# Antibody Fv variants against a cupin domain protein

The target is (S)-ureidoglycine aminohydrolase cupin domain-containing protein.

Target sequence: MGWGCPPSKFPWTYSSKETCYLLEGKVKVYPDGSNDFVEIGAGDLVEFPKGMSCTWEVSVAVDKHYKFE

Starting Fv, numbered sequentially along each chain: VH: EVQLVQSGAEVKKPGESLKISCKGSGYSFTDVTIGWVRQMPGKGLEWMGDIFTFDLDPYYSEKFKVQVTISADKSISTAYLQWSSLKASDTAMYYCARWLYEFGELEAYWGQGTLVTVSS VL: DIVMTQTPLSLSVTPGQPASISCRSSQSLLSSSGRSFLHWYLQKPGQSPQLLIYEASKRFEGVPDRFSGSGSGTDFTLKISRVEAEDVGVYYCMQIYQLPFTFGQGTKVEIK

In silico complex, binder last:
């Protein structure tokens, strides 16, 4: 499945495990309750566990493919 | 309807502090981004930075990150732009704007502007 | 930072005649999904900027159809098919492809 957005910031909660391939973009993902982040860029493959709540901080417009499990 | 109402014009001297405000209404102030744009007299628009109201975390363009402070108060739906020590070069019109980009939709609402004049 | 360059910087137009404003970015604003993250604003005298065109070619709600946008990648054009007195002001392109967001220098449109 495909999804994308311009630079923006929004909260998100994964109701299912998500595998995400970033075609384009630059994103910092902050797990809730943490000042730490994972930075994700074009070509990265990332897995988000079911139940994770976080904030997405997009600095370069995102296009991604994703798969739920 | 969505409205952004800014505080009134300010006349200040160099070295003074200032905090101007942008109060929103007609929408939830919990997960939006409020941006600040400067327009110097006779000049174009410059994006200064923004604040995400959910976590109150500001972003600054490199040019402005040591010159101003961007903040917000959720309880009164208000964003702020603040100087600790004004310079004559801070004389400008300052706009706040809400940019919400969700599922390919764009909302673009601007405040009326706050004129800040800094002179000896 | 992405540099946005507008031409011309000033334009004097006879009422009822067409006008064209160019905007060029220092890097592509085109996503792999085919979206162009480029907006056009009009700032009428004494007013806040107002959105005219989003994503290079999409007219915002309530904008007259005499305004059209075209282009992708790095080269964009705003056209006014027949300029009216109410179209006077400064036109800005703005990229929202990456932070920090940046504007072009503006194009002042006047009626002669």
């Amino acid at each position: 499945m495909g999804w994308g957005c311009p630079p923006s910031k929004f909260p998100w909660t994964y109701s299912s495990k998500e595998t995400c391939y970033l075609l384009e973009g630059k994103v910092k993902v902050y797990p809730d309750g943490s000042n730490d982040f994972v930075e994700i860029g074009a070509g990265d493959l990332v897995e988000f566990p079911k139940g994770m709540s976080c904030t997405w901080e997009v600095s370069v417009a995102v296009d991604k493919h994703y798969k739920f499990e | 309807e969505v409205q952004l109402v800014q505080s009134g014009a300010e006349v200040k001297k160099p070295g003074e502090s200032l905090k101007i405000s942008c109060k929103g209404s007609g929408y939830s102030f919990t997960d939006v981004t409020i941006g600040w744009v400067r327009q110097m007299p006779g000049k174009g628009l410059e994006w200064m930075g923004d604040i995400f109201t959910f976590d109150l975390d500001p972003y600054y363009s490199e040019k402005f990150k040591v010159q101003v402070t961007i903040s917000a108060d959720k309880s009164i739906s208000t964003a702020y732009l603040q100087w600790s020590s004004l310079k004559a070069s801070d004389t400008a019109m300052y706009y706040c704007a809400r940019w919400l980009y969700e599922f390919g939709e764009l909302e673009a609402y601007w405040g009326q502007g706050t004129l800040v004049t800094v002179s000896s | 930072d992405i540099v946005m360059t507008q031409t011309p910087l000033s334009l004097s137009v006879t009422p009822g005649q067409p006008a064209s404003i160019s905007c060029r970015s220092s890097q592509s604003l085109l996503s792999s999904s085919g979206r162009s993250f480029l907006h056009w604003y009009l700032q009428k005298p004494g007013q806040s900027p107002q959105l005219l065109i989003y994503e290079a070619s999409k007219r915002f709600e309530g904008v007259p159809d005499r305004f059209s946008g075209s282009g992708s990648g790095t080269d964009f054009t705003l056209k006014i098919s027949r300029v009216e007195a109410e179209d006077v002001g400064v036109y800005y392109c703005m990229q929202i492809y990456q932070l920090p967001f940046t504007f072009g220098q503006g194009t002042k449109v006047e009626i002669k």

All structures and effects on binding described here are computed predictions, not laboratory measurements.

## Heavy-chain D57I/F103Y

What does heavy-chain D57I/F103Y do to the interaction with the target?

Result: Nothing notable is predicted, and the starting design remains the baseline. In CDR-H2, D57 forms a salt bridge with target K9 but lies near the negative target E57. Isoleucine only grazes K9, so the lost attraction and lost repulsion may cancel. In CDR-H3, F103 brushes target W3, while tyrosine makes no lasting contact.

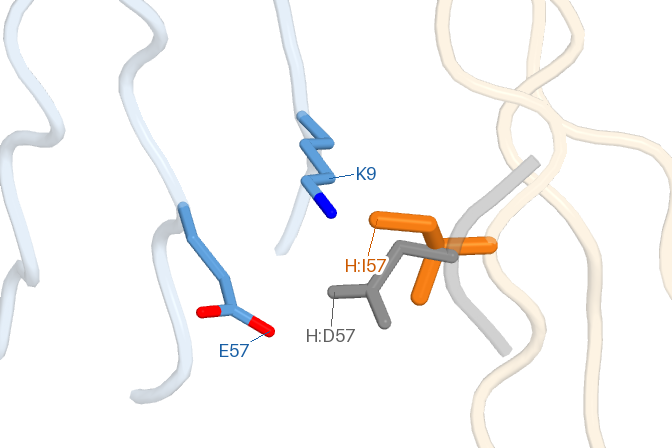
Heavy-chain D57I beside target K9 and E57, with the old side chain gray, the new one orange and target residues blue. Throughout, dashed lines are the polar contacts of just the one model drawn; only those that persist from model to model count as bonds in the text.

## Heavy-chain F52L and light-chain S32R

Is the mutant with heavy-chain F52L and light-chain S32R a worse binder than the baseline?

Result: Yes, it is predicted to bind worse. In the baseline, F52 in CDR-H2 rests against target K9, F10 and P11, and S32 in CDR-L1 hydrogen-bonds to target E24 and D63. The mutant cannot be placed reliably on the target, so its contacts offer no explanation.

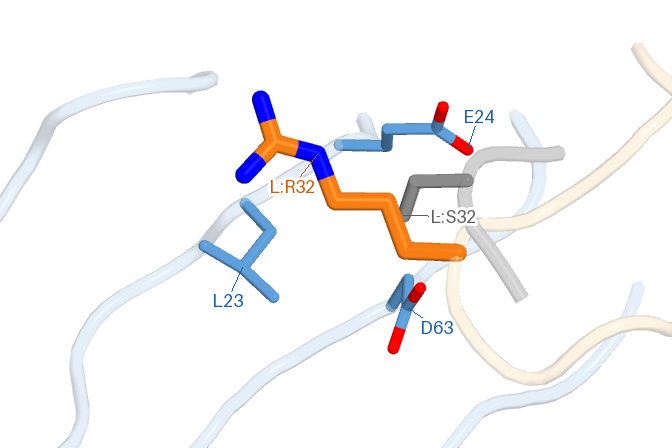
Light-chain S32R near target L23, E24 and D63.

## Heavy-chain D55N and light-chain S32G

Do heavy-chain D55N and light-chain S32G affect binding?

Result: They do not appear to in the prediction, and the baseline stays. Asparagine removes the charge behind a CDR-H2 salt bridge to target K9, and glycine removes the hydroxyl that bonds to target D63. The mutant's placement is uncertain, however, so neither contact is shown to be dispensable.

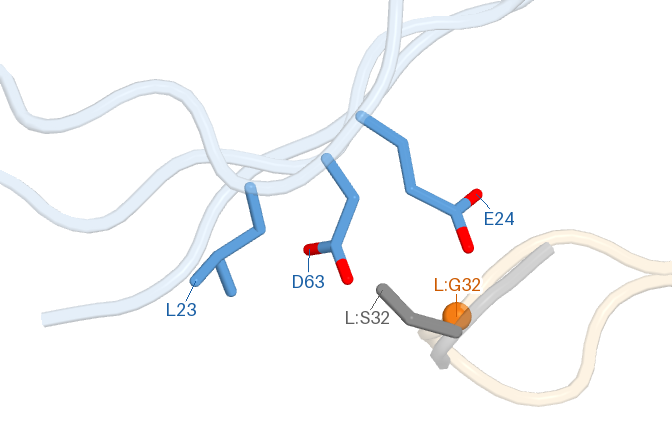
Light-chain S32G near target L23, E24 and D63.

## Heavy-chain F52Y and light-chain F37W

If we introduce heavy-chain F52Y and light-chain F37W, should the binder improve?

Result: Yes, improvement is expected, and this mutant becomes the baseline. In CDR-L1, tryptophan keeps phenylalanine's contacts with target P6 and A61 and adds C5. Heavy-chain Y52 retains target K9 but gives up F10 and P11. The larger indole may cover its nonpolar patch better, though either substitution could supply the gain.

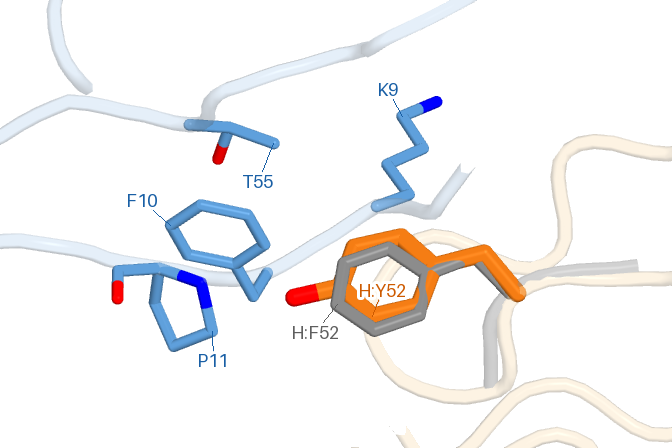
Heavy-chain F52Y with target K9, F10, P11 and T55.

## Heavy-chain L106W and light-chain Y97H

What is the likely effect of heavy-chain L106W with light-chain Y97H?

Result: A large gain in binding is predicted, and both are carried forward. In CDR-H3, L106 has no consistent contact, whereas tryptophan reaches target P6. In CDR-L3, histidine loses tyrosine's packing against target V60 and A61 but keeps the backbone hydrogen bond to A61. Aromatic faces suit proline rings, making W106 a plausible contributor, although its effect is not isolated.

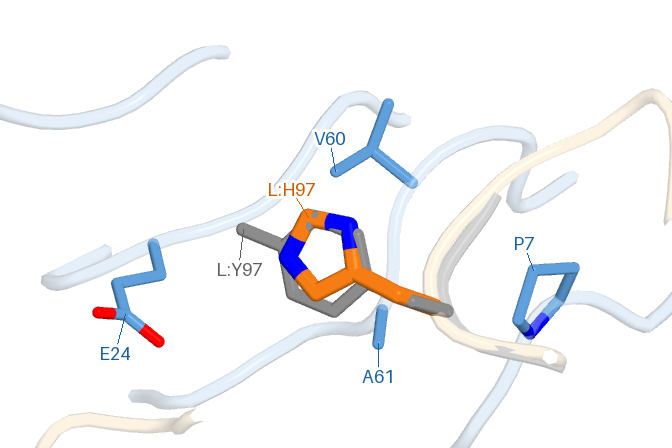
Light-chain Y97H with target P7, E24, V60 and A61.

## Light-chain W37F/I96M

Does light-chain W37F/I96M tend to improve or spoil binding?

Result: It is predicted to spoil binding badly, so the baseline stands. Phenylalanine still meets target C5, P6 and A61, but with a smaller ring. In CDR-L3, I96 sits against target P6, whereas the more flexible methionine only skims P6 and P7. Together they may loosen the fit around P6.

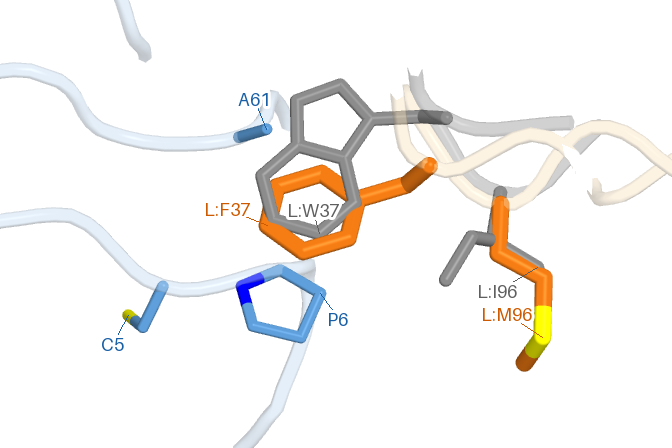
Light-chain W37F/I96M with target C5, P6 and A61.

## Light-chain H97T/L99V

What does light-chain H97T/L99V do to the interaction?

Result: It loosens the modelled interaction and is not kept. Both CDR-L3 positions retain their backbone hydrogen bonds, 97 to target A61 and 99 to target S59. Valine still touches S59 but lacks leucine's contact with target P7, suggesting that reach matters here. Light-chain S32 also trades a hydrogen bond to target D63 for one to E24.

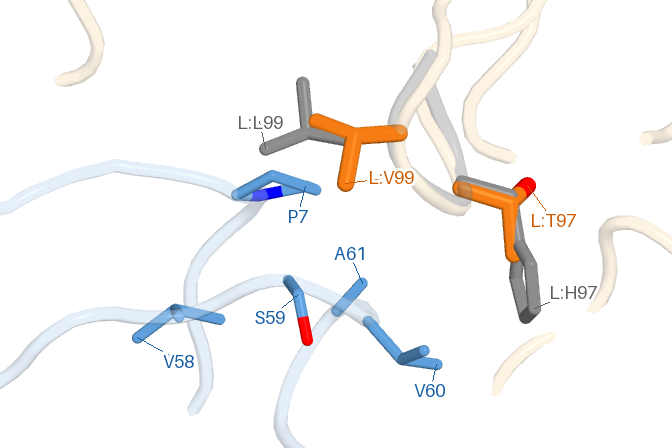
Light-chain H97T/L99V with target P7, S59, V60 and A61.

## Light-chain S33K/W37M

Does light-chain S33K/W37M make a worse binder than the baseline?

Result: Yes, predicted binding is far worse. Methionine keeps target A61 but loses tryptophan's contacts with C5 and P6. In the same loop, lysine lies against target D63 without serine's backbone hydrogen bond. Light-chain R35 gains a salt bridge to D63 and light-chain H97 reaches target V60, apparently too little to compensate.

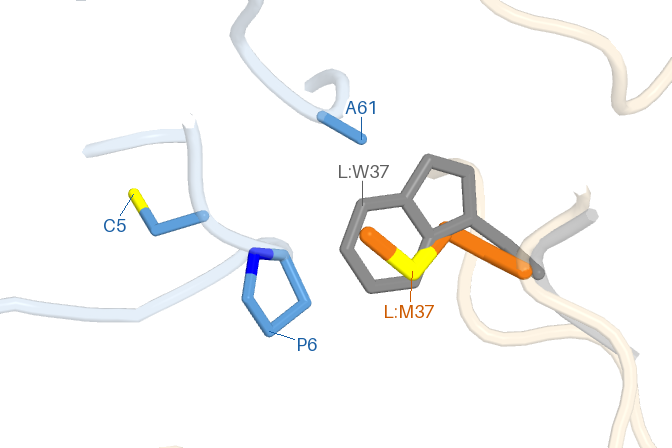
Light-chain W37M with target C5, P6 and A61.

## Heavy-chain F54I and light-chain S31L

Do heavy-chain F54I and light-chain S31L affect how the Fv binds?

Result: They seem to: predicted binding improves, and this mutant becomes the baseline. In CDR-H2, isoleucine keeps target K9, F10 and P11, losing only T55. In CDR-L1, S31 scarcely reaches target E24 and D63, while leucine settles against both and A61. Neighboring light-chain S32 gains target L23 and moves a hydrogen bond from D63 to E24. Fuller CDR-L1 packing may help, but the gain belongs to the pair.

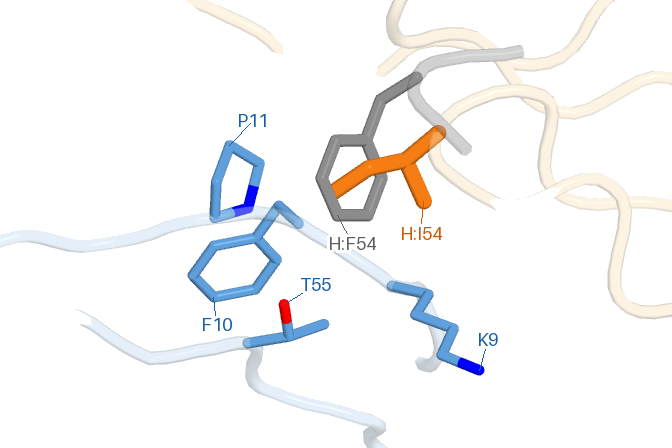
Heavy-chain F54I with target K9, F10, P11 and T55.

## Heavy-chain I54V and light-chain R35L

Should we expect improvement from heavy-chain I54V with light-chain R35L?

Result: No, a decline is predicted, and the baseline holds. Valine, one carbon smaller, keeps target K9 and P11 but loses F10. In CDR-L1, leucine lacks arginine's faint contact with target G4 and C5. Light-chain S32 also loses target L23, and light-chain S33 loses a hydrogen bond to target D63, so the cost may span both chains.

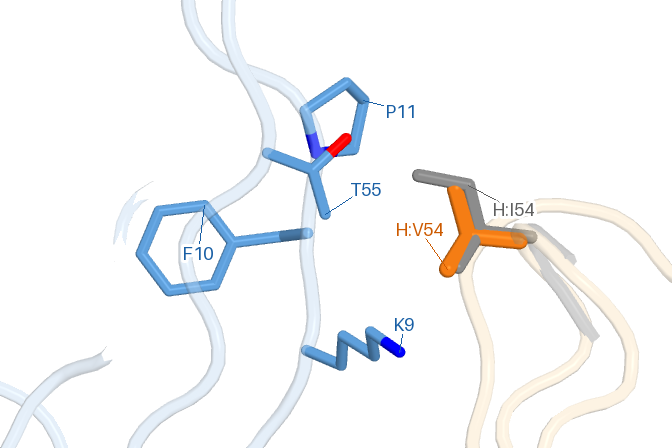
Heavy-chain I54V with target K9, F10, P11 and T55.

## Light-chain W37F/I96M on the updated baseline

What is the likely effect of light-chain W37F/I96M now that heavy-chain I54 and light-chain L31 are present?

Result: A loss in binding is predicted, and the pair is again left out. Phenylalanine touches target A61 as well as tryptophan's partners C5 and P6, while methionine exchanges packing against P6 for glancing contact with P6 and P7. A snug fit around P6 may matter more than touching additional residues.

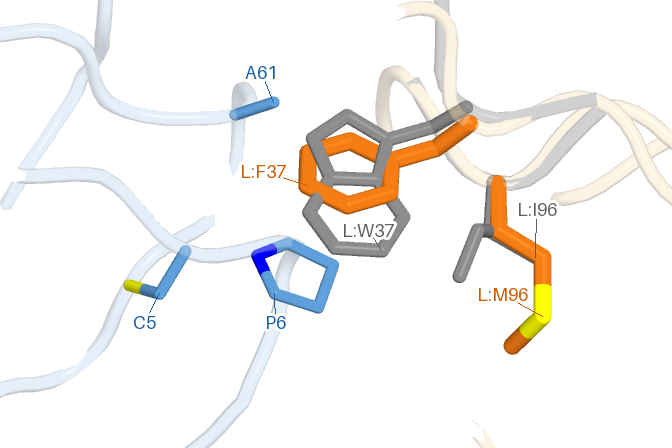
Light-chain W37F/I96M beside target C5, P6 and A61.

## Heavy-chain D57R and light-chain H97I

Does heavy-chain D57R with light-chain H97I tend to improve or spoil binding?

Result: It tends to spoil predicted binding, and neither is kept. Arginine forfeits the salt bridge to target K9 and finds no stable partner, even with target E57 nearby. Isoleucine preserves the backbone bond to target A61. A positive charge near K9 may be unfavorable, or histidine may contribute something these contacts miss.

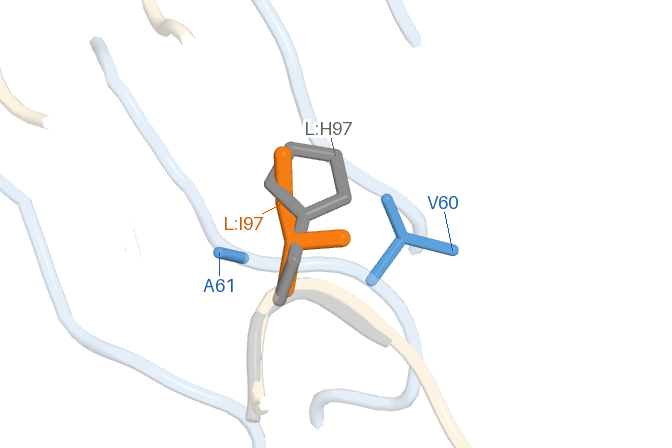
Light-chain H97I with target V60 and A61.

## Heavy-chain D55W and light-chain H97Q

What do heavy-chain D55W and light-chain H97Q do to the interaction?

Result: They loosen it greatly in the prediction, leaving the baseline unchanged. Tryptophan spreads over target K9, F10, P11 and T55, but the salt bridge to K9 disappears and heavy-chain I54 loses K9 and F10. Glutamine keeps the backbone bond to target A61. The bulky ring plausibly displaces its neighbor while sacrificing a useful charge.

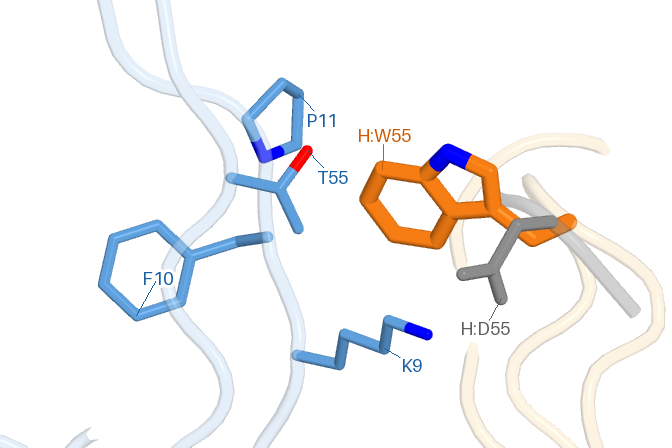
Heavy-chain D55W with target K9, F10, P11 and T55.

## Heavy-chain I54Q and light-chain S33K

Is the mutant with heavy-chain I54Q and light-chain S33K a worse binder than the baseline?

Result: Yes, it is predicted to bind far worse. Polar glutamine loses isoleucine's hold on target K9, F10 and P11, and heavy-chain Y52 and D55 lose some packing too. Lysine keeps the backbone bond to target D63 but replaces serine's other hydrogen bond with simple contact. Light-chain S32 gains a bond to D63 yet loses target L23. Both loops may fit less well.

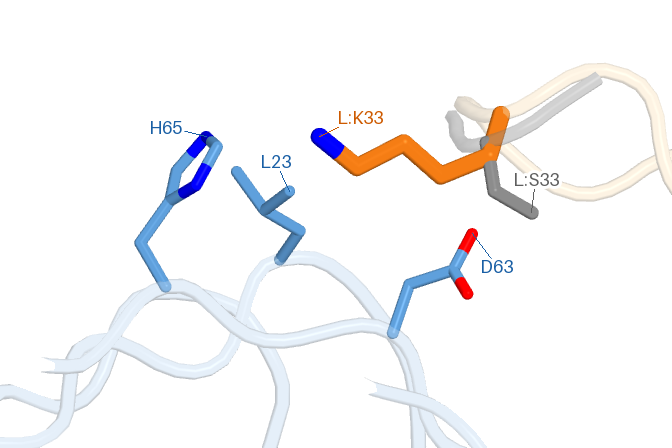
Light-chain S33K with target L23, D63 and H65.

## Heavy-chain T33A and light-chain W37F

Do heavy-chain T33A and light-chain W37F affect binding?

Result: They seem to: predicted binding weakens sharply, and the baseline stays. Position 33 in CDR-H1 makes no persistent target contact before or after, and phenylalanine keeps target C5 and P6 while adding A61. These contacts do not explain the loss. The smaller ring or an indirect structural role for threonine could be responsible.

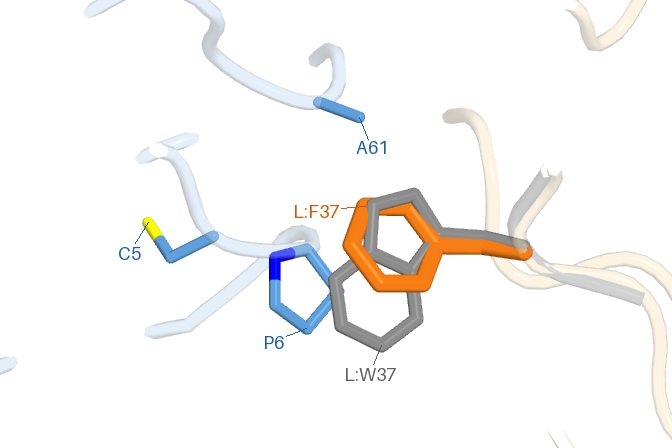
Light-chain W37F with target C5, P6 and A61.

## The resulting design

The best design combines heavy-chain F52Y/F54I/L106W with light-chain S31L/F37W/Y97H. It is predicted to bind far better than the start, and its interface is modelled with confidence.

Final sequence: VH: EVQLVQSGAEVKKPGESLKISCKGSGYSFTDVTIGWVRQMPGKGLEWMGDIYTIDLDPYYSEKFKVQVTISADKSISTAYLQWSSLKASDTAMYYCARWLYEFGEWEAYWGQGTLVTVSS VL: DIVMTQTPLSLSVTPGQPASISCRSSQSLLLSSGRSWLHWYLQKPGQSPQLLIYEASKRFEGVPDRFSGSGSGTDFTLKISRVEAEDVGVYYCMQIHQLPFTFGQGTKVEIK

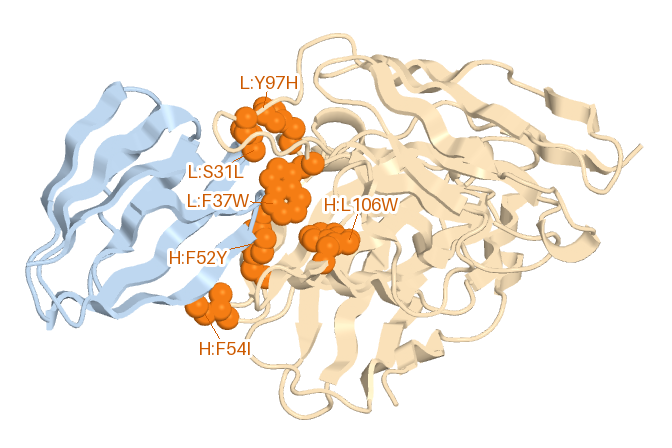
The whole final complex, with the target pale blue, the binder pale orange and side chains that differ from the start as orange spheres.

## What this target wants from a binder

Because the substitutions come in pairs, preferences at single positions are inferences. The predictions favor aromatic and aliphatic side chains around the target's prolines: heavy-chain Y101 and W106 and light-chain W37 and I96 at P6, with light-chain L99 and F101 at P7.

Along target S8 to P11, they favor heavy-chain tyrosine at 52, nonpolar isoleucine at 54 and aspartate at 55 to pair with K9. Heavy-chain D57 also pairs with K9 but appears replaceable by isoleucine. Near target E24 and D63, they favor light-chain leucine at 31 and small hydrogen-bonding serines at 32 and 33. Light-chain 97 and 99 bind the target strand at A61 and S59 through their backbones, with histidine at 97 in the best designs.

The predictions argue against smaller side chains at light-chain 37 or 99, methionine at light-chain 96, and long positive residues at light-chain 32 or 33, despite the nearby target acids. On the heavy chain, they disfavor valine or glutamine at 54, tryptophan at 55 and arginine at 57.